The starting design is a 118-residue nanobody modelled against a heat-inducible protein from Capnocytophaga, of which the sequence below may be a single domain.

Target: MKKIKFMMLLSVAIGLGSCSTSTQAVYWVNSSQVESSAGAGKMQCLQVYKGDNLSKAQWEAFCAPIEGFTFEEGYFKKIEVSEKPLKDVSAGAPNIAYTLVREIEKVKDSRFDLQGEWKLVSMGEMVITPEAQPTLKLNISEMKVNGSDSCNTFMGSIKTLTDKELVFGDLASTLMLCVEKMEVADAFGMAMQKVRQYQLKGDQLLLTDKQGGVLLTFAKK

Starting nanobody: QVQLQESGGGLVQAGGSLRLSCAASGTTISTYALGWYRQAPGKEREFVATISRGGSTIYADSVKGRFTISRDNAKNTVYLQMNSLKPEDTAVYYCAVASRFGMRVKYWGQGTQVTVSS

A model of the two together, with the target as the first chain:
Amino acid sequence: MKKIKFMMLLSVAIGLGSCSTSTQAVYWVNSSQVESSAGAGKMQCLQVYKGDNLSKAQWEAFCAPIEGFTFEEGYFKKIEVSEKPLKDVSAGAPNIAYTLVREIEKVKDSRFDLQGEWKLVSMGEMVITPEAQPTLKLNISEMKVNGSDSCNTFMGSIKTLTDKELVFGDLASTLMLCVEKMEVADAFGMAMQKVRQYQLKGDQLLLTDKQGGVLLTFAKK
Amino acid sequence: QVQLQESGGGLVQAGGSLRLSCAASGTTISTYALGWYRQAPGKEREFVATISRGGSTIYADSVKGRFTISRDNAKNTVYLQMNSLKPEDTAVYYCAVASRFGMRVKYWGQGTQVTVSS
Repeated sequence: MKKIKFMMLLSVAIGLGSCSTSTQAVYWVNSSQVESSAGAGKMQCLQVYKGDNLSKAQWEAFCAPIEGFTFEEGYFKKIEVSEKPLKDVSAGAPNIAYTLVREIEKVKDSRFDLQGEWKLVSMGEMVITPEAQPTLKLNISEMKVNGSDSCNTFMGSIKTLTDKELVFGDLASTLMLCVEKMEVADAFGMAMQKVRQYQLKGDQLLLTDKQGGVLLTFAKK
Repeated sequence: QVQLQESGGGLVQAGGSLRLSCAASGTTISTYALGWYRQAPGKEREFVATISRGGSTIYADSVKGRFTISRDNAKNTVYLQMNSLKPEDTAVYYCAVASRFGMRVKYWGQGTQVTVSS
């Protein structure tokens, strides 16, 4: 007899389409996705971290689907995932099937409270009118900023964003001439360069210098 | 005193290309945003392109994909590469130096004529 006579005790091998064992792992899933250009085009991928401490997370792109998992922008999710090796996969296809076992924890990313469009309501003692009203648009998932100083549009990146800090990177803007709006536009631009921190107070966003001095106050648009 | 001098303008047939240069003297451009504007006869001066201190660019919709702004801080010069030129691009082109974000144009160039024949 070949040792194969215990194949029926292995019986598992024939009656079971798969001999591979699934394993379970715990992932933190980031509050935002990342774009990947791998393969035939651009796609949105999850970002995962397999450690325990969310404050120390080092996110890695995760482009395989997780069956049963629903991504929710603005929330960190701790999930348990079943990892099952696949057989006979075509070249370039994923060789592991991922299935959501359970959602362990869901934590709001409070930085996403900044997400969206804001209109300036206060800047020092200047009068802000609808005709000369700067705006600010924050995209937290992409770490980008856009807006208007009432005359020119601007765009750029968010360099640093924590629960307290907000620092913009290099900002580009149009250079139109708007005689009636230049006082507001110039003051807004100068204030924007000094922004280092932020506070949310009710429906208002306060942008402050490093010492906590209020430079700009916005209301949700 | 600060001077901005454009060059590279001229007459070109539709579909052609030109490269404008703007050399600055009396200041260094490395800490400024730079731009190109144009003014067609009987029209207001309009924005064409800007490049920030860090190299980020913005273009007017009418030139996007055809024009490229660039800077060479070592040569104290800003460029505008203009491809696929159209008769509508005919104008006097001005370079501009602006302060950092939110400031007005500090210095204007003298202008260079670009004429695109059909």

The nanobody sits along the target loop running from D170 to L177. Its CDR2 meets the D170 end, its framework residues Y37, F47 and W108 cover the other end, and its CDR3 reaches a helical stretch of the target from M182 to Q193. All structures and binding changes described here are computed predictions, not laboratory measurements. Each step makes substitutions in the nanobody and is compared with the baseline, the best design so far.

## Step 1: S52Y/F101E

S52 hydrogen-bonds to target D170 and touches A172, while F101 lies against target F154, L171, G189 and M192. The predicted effect is negative, and the variant cannot be placed reliably. Crowding at position 52 or a charge in a nonpolar patch could be responsible.

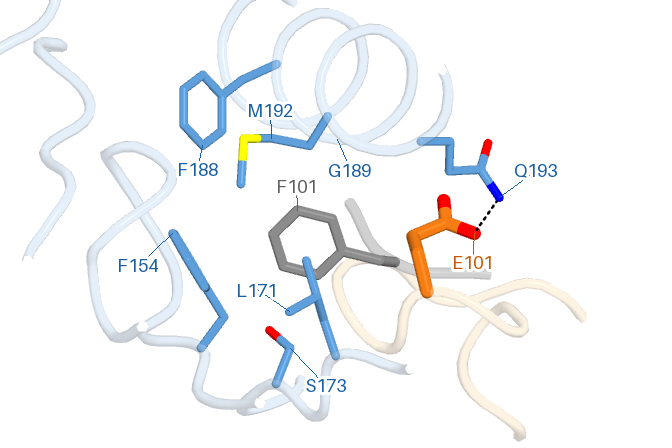
F101E near target F154, L171 and M192, with the old side chain gray, the new one orange and target residues blue. Throughout, dashed lines are the polar contacts of just the one model drawn; the text follows the consensus of the predictions, so the two can differ.

## Step 2: S52N/M103Y

The serine beside target D170 becomes an amide, and M103, which touches target M190, becomes aromatic. The calculation disfavors the pair. With no dependable pose, contacts cannot explain why.

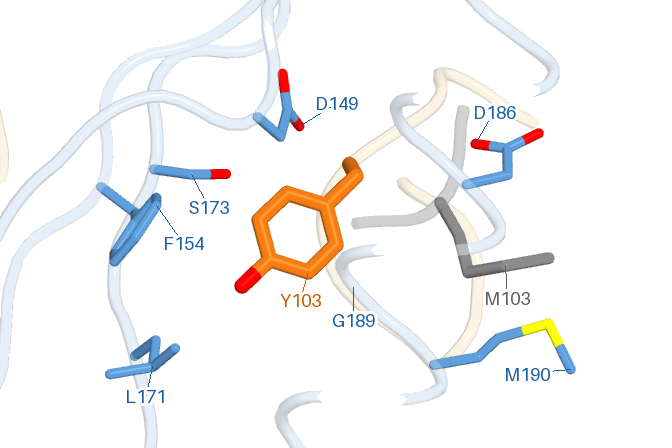
M103Y near target F154, G189 and M190.

## Step 3: R104K/V105Q

R104 rests against target M182, and V105 grazes target L175. These substitutions are predicted to impair binding and leave the pose uncertain. Lysine preserves the charge, so the cost may lie in losing arginine's shape or putting polar glutamine beside a leucine.

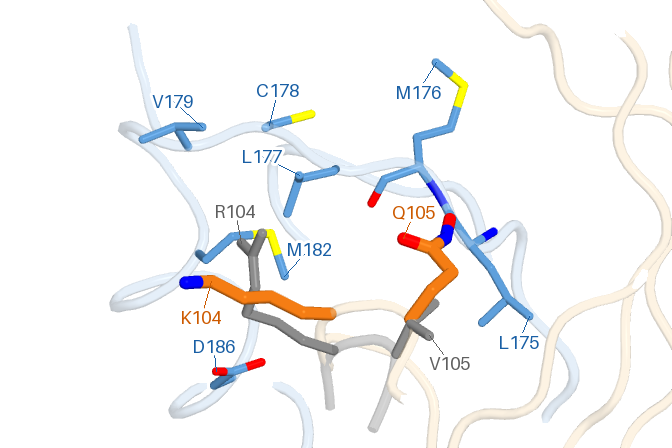
R104K/V105Q near target L175, M182 and D186.

## Step 4: G102N/M103N

G102 has no consistent target partner, while M103 contacts target M190. The predicted effect is negative, so the starting design remains the baseline. No reliable arrangement emerges to suggest a cause.

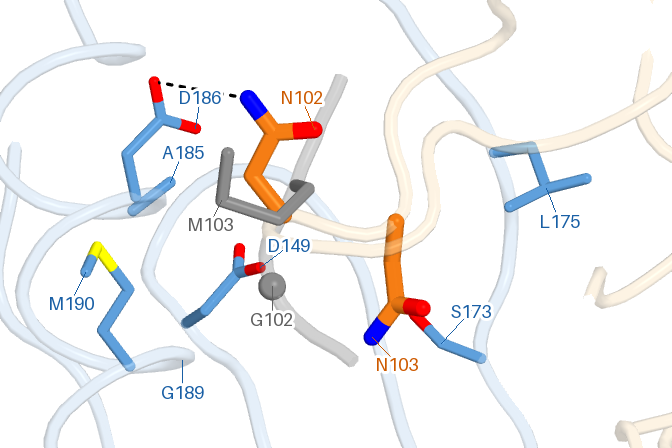
G102N/M103N near target D186, G189 and M190.

## Step 5: A98G/G102K

A98 presses against target L175, and G102 again starts without a steady contact. The calculation strongly favors this pair, which becomes the baseline.

K102 forms a salt bridge with target D186, while G98 only brushes target L175. Elsewhere, binder S56 gains hydrogen bonds to target D170, binder Y37 reaches target M176, and binder W108 leaves target L177. Charge pairing and extra room for L175 may both help, but their contributions cannot be separated.

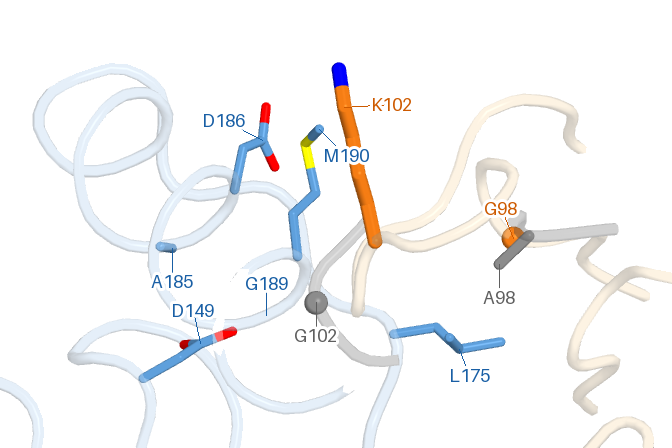
A98G/G102K near target L175 and D186.

## Step 6: G98T/F101P

In the new baseline, G98 skims target L175 and F101 lies against target Q193. The predicted effect is strongly negative, with no trustworthy pose. Threonine may crowd L175, and proline may restrict the CDR3 backbone unfavorably.

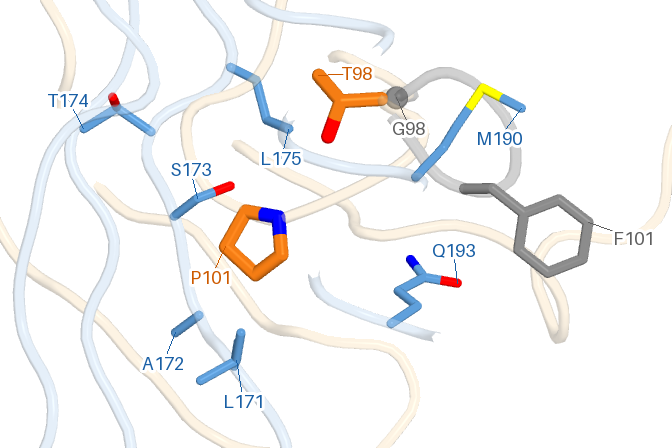
G98T/F101P laid onto the baseline pose, near target L175, M190 and Q193.

## Step 7: I58Y/M103Y

I58 covers target M155, A172 and S173. M103 now touches target F154 and S173, and its backbone hydrogen-bonds to target N152. The two tyrosines are predicted to impair binding.

Y58 adds a hydrogen bond to target T153 and contact with T174. Y103 trades target F154 for G189, and binder R104 loses its packing against target D186. These CDR3 losses may outweigh the additions: a new hydrogen bond does not guarantee a better design.

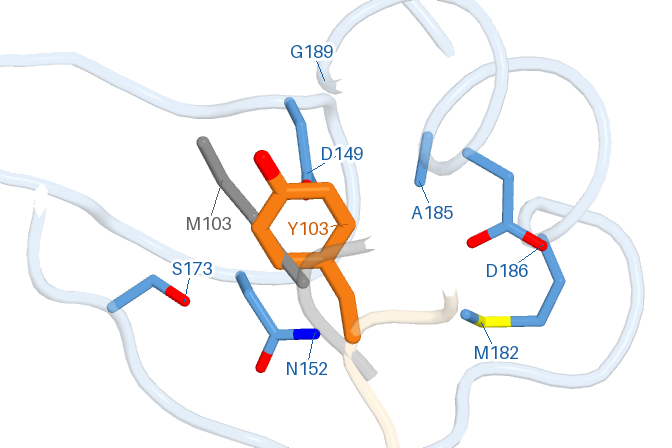
M103Y near target N152, S173 and G189.

## Step 8: S56Y/I58V

S56 hydrogen-bonds to target D170 through both backbone and side chain, and I58 sits on target M155, A172 and S173. This variant is heavily disfavored by the calculation, and its placement is unresolved. Tyrosine plausibly disturbs the bonds to D170, while the shorter valine may pack less well.

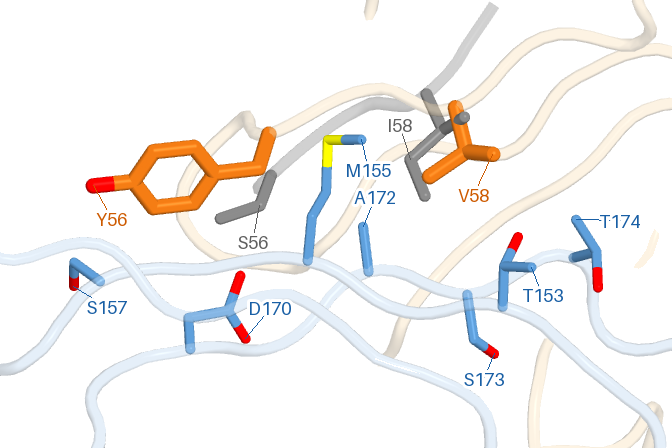
S56Y/I58V near target M155, D170 and A172.

## Step 9: G54Y/K102N

The G54 backbone bonds to target D170, and K102 pairs with target D186. Binding is predicted to be greatly impaired, and no convincing pose appears. Neutral asparagine cannot keep the salt bridge, and tyrosine may distort a turn suited to glycine.

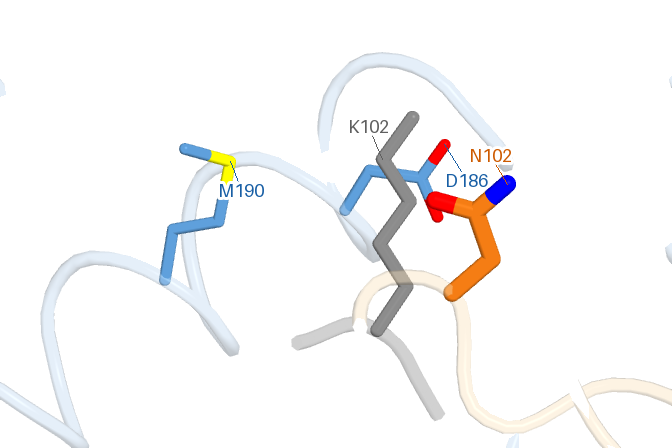
K102N beside target D186 and M190.

## Step 10: S52A/F101G

S52 bonds to target D170 and touches A172, while F101 contacts target Q193. The predicted effect is positive, and both substitutions are carried forward.

A52 gives up the hydrogen bond but stays against target A172, and the backbone of binder G55 gains a bond to target D170. G101 makes only glancing contact with target G189, M190 and Q193. Smaller residues may let both binder loops settle more comfortably.

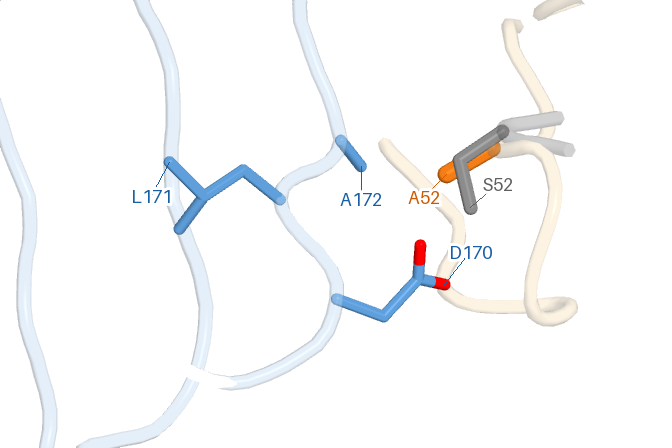
S52A beside target D170, L171 and A172.

## Step 11: L34R/I58V

L34, in CDR1, just reaches target L175, and I58 contacts target M155, A172 and S173. The calculation strongly disfavors the pair and yields no clear pose. Arginine may suit the nonpolar surroundings poorly. Valine also appeared in step 8, but neither step isolates it.

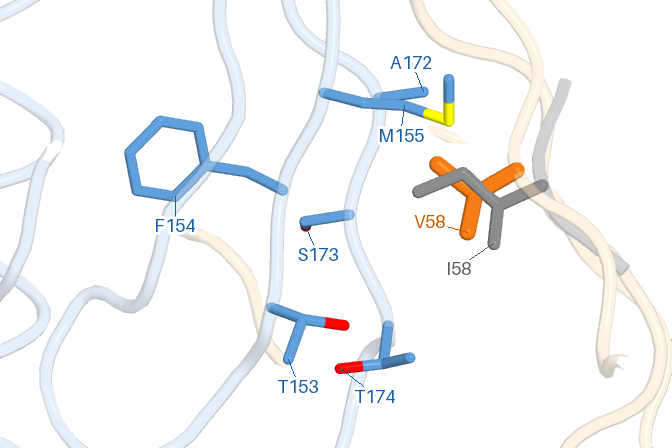
I58V near target M155, A172 and S173.

## Step 12: T50K/V105A

T50 hydrogen-bonds to the backbone of target S173 and lies along S173 to L175. V105 now touches target L175 and shares a backbone hydrogen bond with it. A large negative effect is predicted, with the pose left undetermined. Lysine is probably too long for this close fit, and alanine offers L175 less surface.

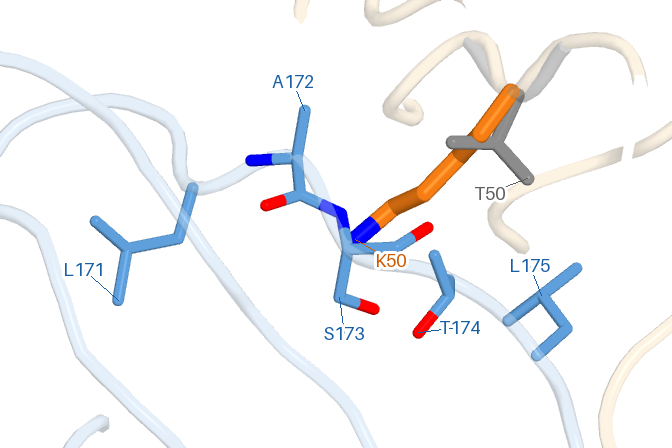
T50K laid onto the baseline pose, near target S173, T174 and L175.

## Step 13: T57K/M103F

T57 lightly contacts target M155 and A172. M103 lies against target D149, F154 and S173, with its backbone bonded to N152. The pair is predicted to improve binding and joins the baseline.

F103 keeps those contacts and adds target L171 and G189, while binder G101 gains a backbone-to-backbone bond with target M190. K57 only grazes target A172, so fuller packing by the ring is a plausible explanation, though neither substitution is tested alone.

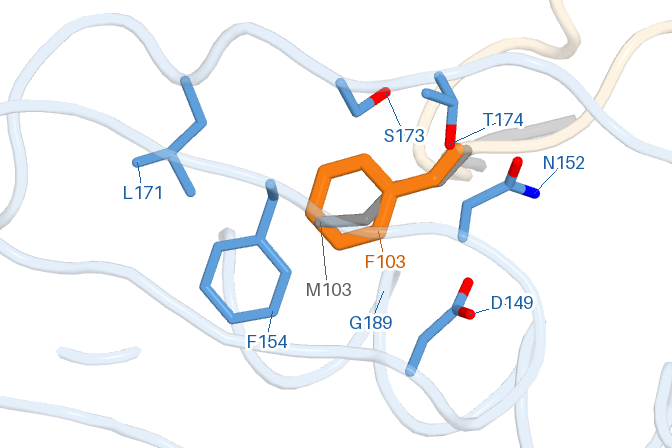
M103F among target D149, F154, L171 and G189.

## Step 14: G98S/R104Y

G98 scarcely meets target L175, while R104 touches target M182 and now forms a salt bridge with D186. The predicted effect is strongly negative.

S98 presses on target L175, and Y104 contacts target L177 and M182 without the salt bridge. Binder G101 loses its bond to target M190, K102 its packing there, and F103 its packing against target F154. Lost charge pairing, added bulk at position 98, or both may displace CDR3.

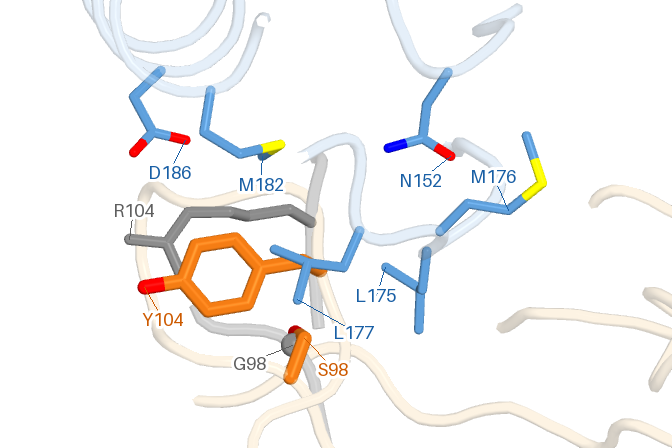
G98S/R104Y near target L175, L177, M182 and D186.

## Step 15: I58L/F103N

I58 touches target M155, A172 and S173, and F103 sits among target D149, F154, L171, S173 and G189. Predicted binding is essentially unchanged, and the baseline stays.

L58 keeps the same partners. N103 retains only target S173 and the backbone bond to N152, and neighboring binder residues lose some contacts with target D186 and M190. The contacts do not explain this tolerance, which cautions against treating the ring as essential.

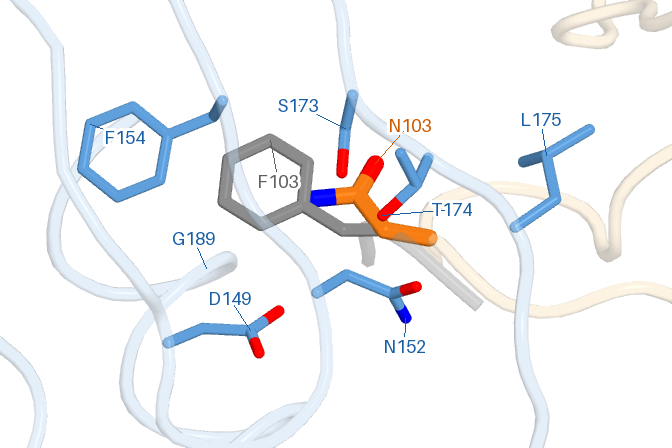
F103N near target N152, F154 and S173.

## Step 16: A52S/F103Y

Each substitution adds a hydroxyl, to A52 against target A172 and to F103 beside target F154 and L171. Together they are strongly disfavored by the calculation.

S52 regains its bond to target D170. Y103 keeps target N152 and S173 but loses D149, F154, L171 and G189, and binder G101 loses its bond to target M190. Tyrosine may fit poorly here, consistent with steps 2 and 7, although serine could share the cost.

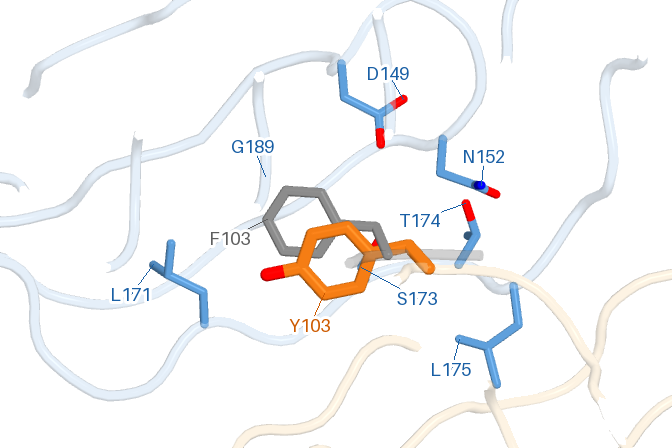
F103Y near target N152, L171 and S173.

## The resulting design

The best design comes from step 13 and carries S52A/T57K/A98G/F101G/G102K/M103F. It is predicted to bind far better than the start, with a confidently modelled interface.

Final nanobody: QVQLQESGGGLVQAGGSLRLSCAASGTTISTYALGWYRQAPGKEREFVATIARGGSKIYADSVKGRFTISRDNAKNTVYLQMNSLKPEDTAVYYCAVGSRGKFRVKYWGQGTQVTVSS

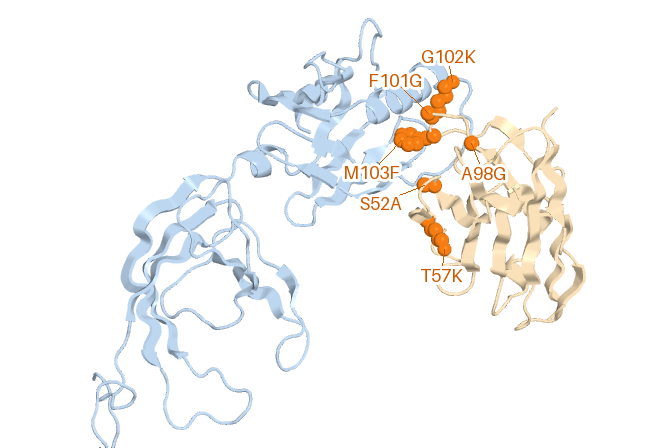
The final complex, with the target pale blue, the binder pale orange and side chains that differ from the start as orange spheres.

## What this target wants

Because substitutions came in pairs, preferences at single positions are inferences. The predictions favor meeting two target aspartates in different ways. Target D186 suits positive side chains, supplied by binder K102 and R104. Target D170 suits a compact CDR2 turn, with backbone hydrogen bonds from binder G54, G55 and S56, another from the S56 hydroxyl, and a small alanine nearby at 52.

Along the target loop, binder Y37, T50 and V105 bond to the backbone at S173 or L175 and surround the L175 side chain. The calculation favors glycine at binder positions 98 and 101, and isoleucine, or perhaps leucine, at 58 against target M155. At binder position 103, phenylalanine packs most fully, though asparagine is tolerated alongside L58.

The predictions argue against enlarging the small CDR2 residues at 50, 52, 54 and 56, adding a side chain at 98, removing either positive charge facing target D186, or placing tyrosine at 103.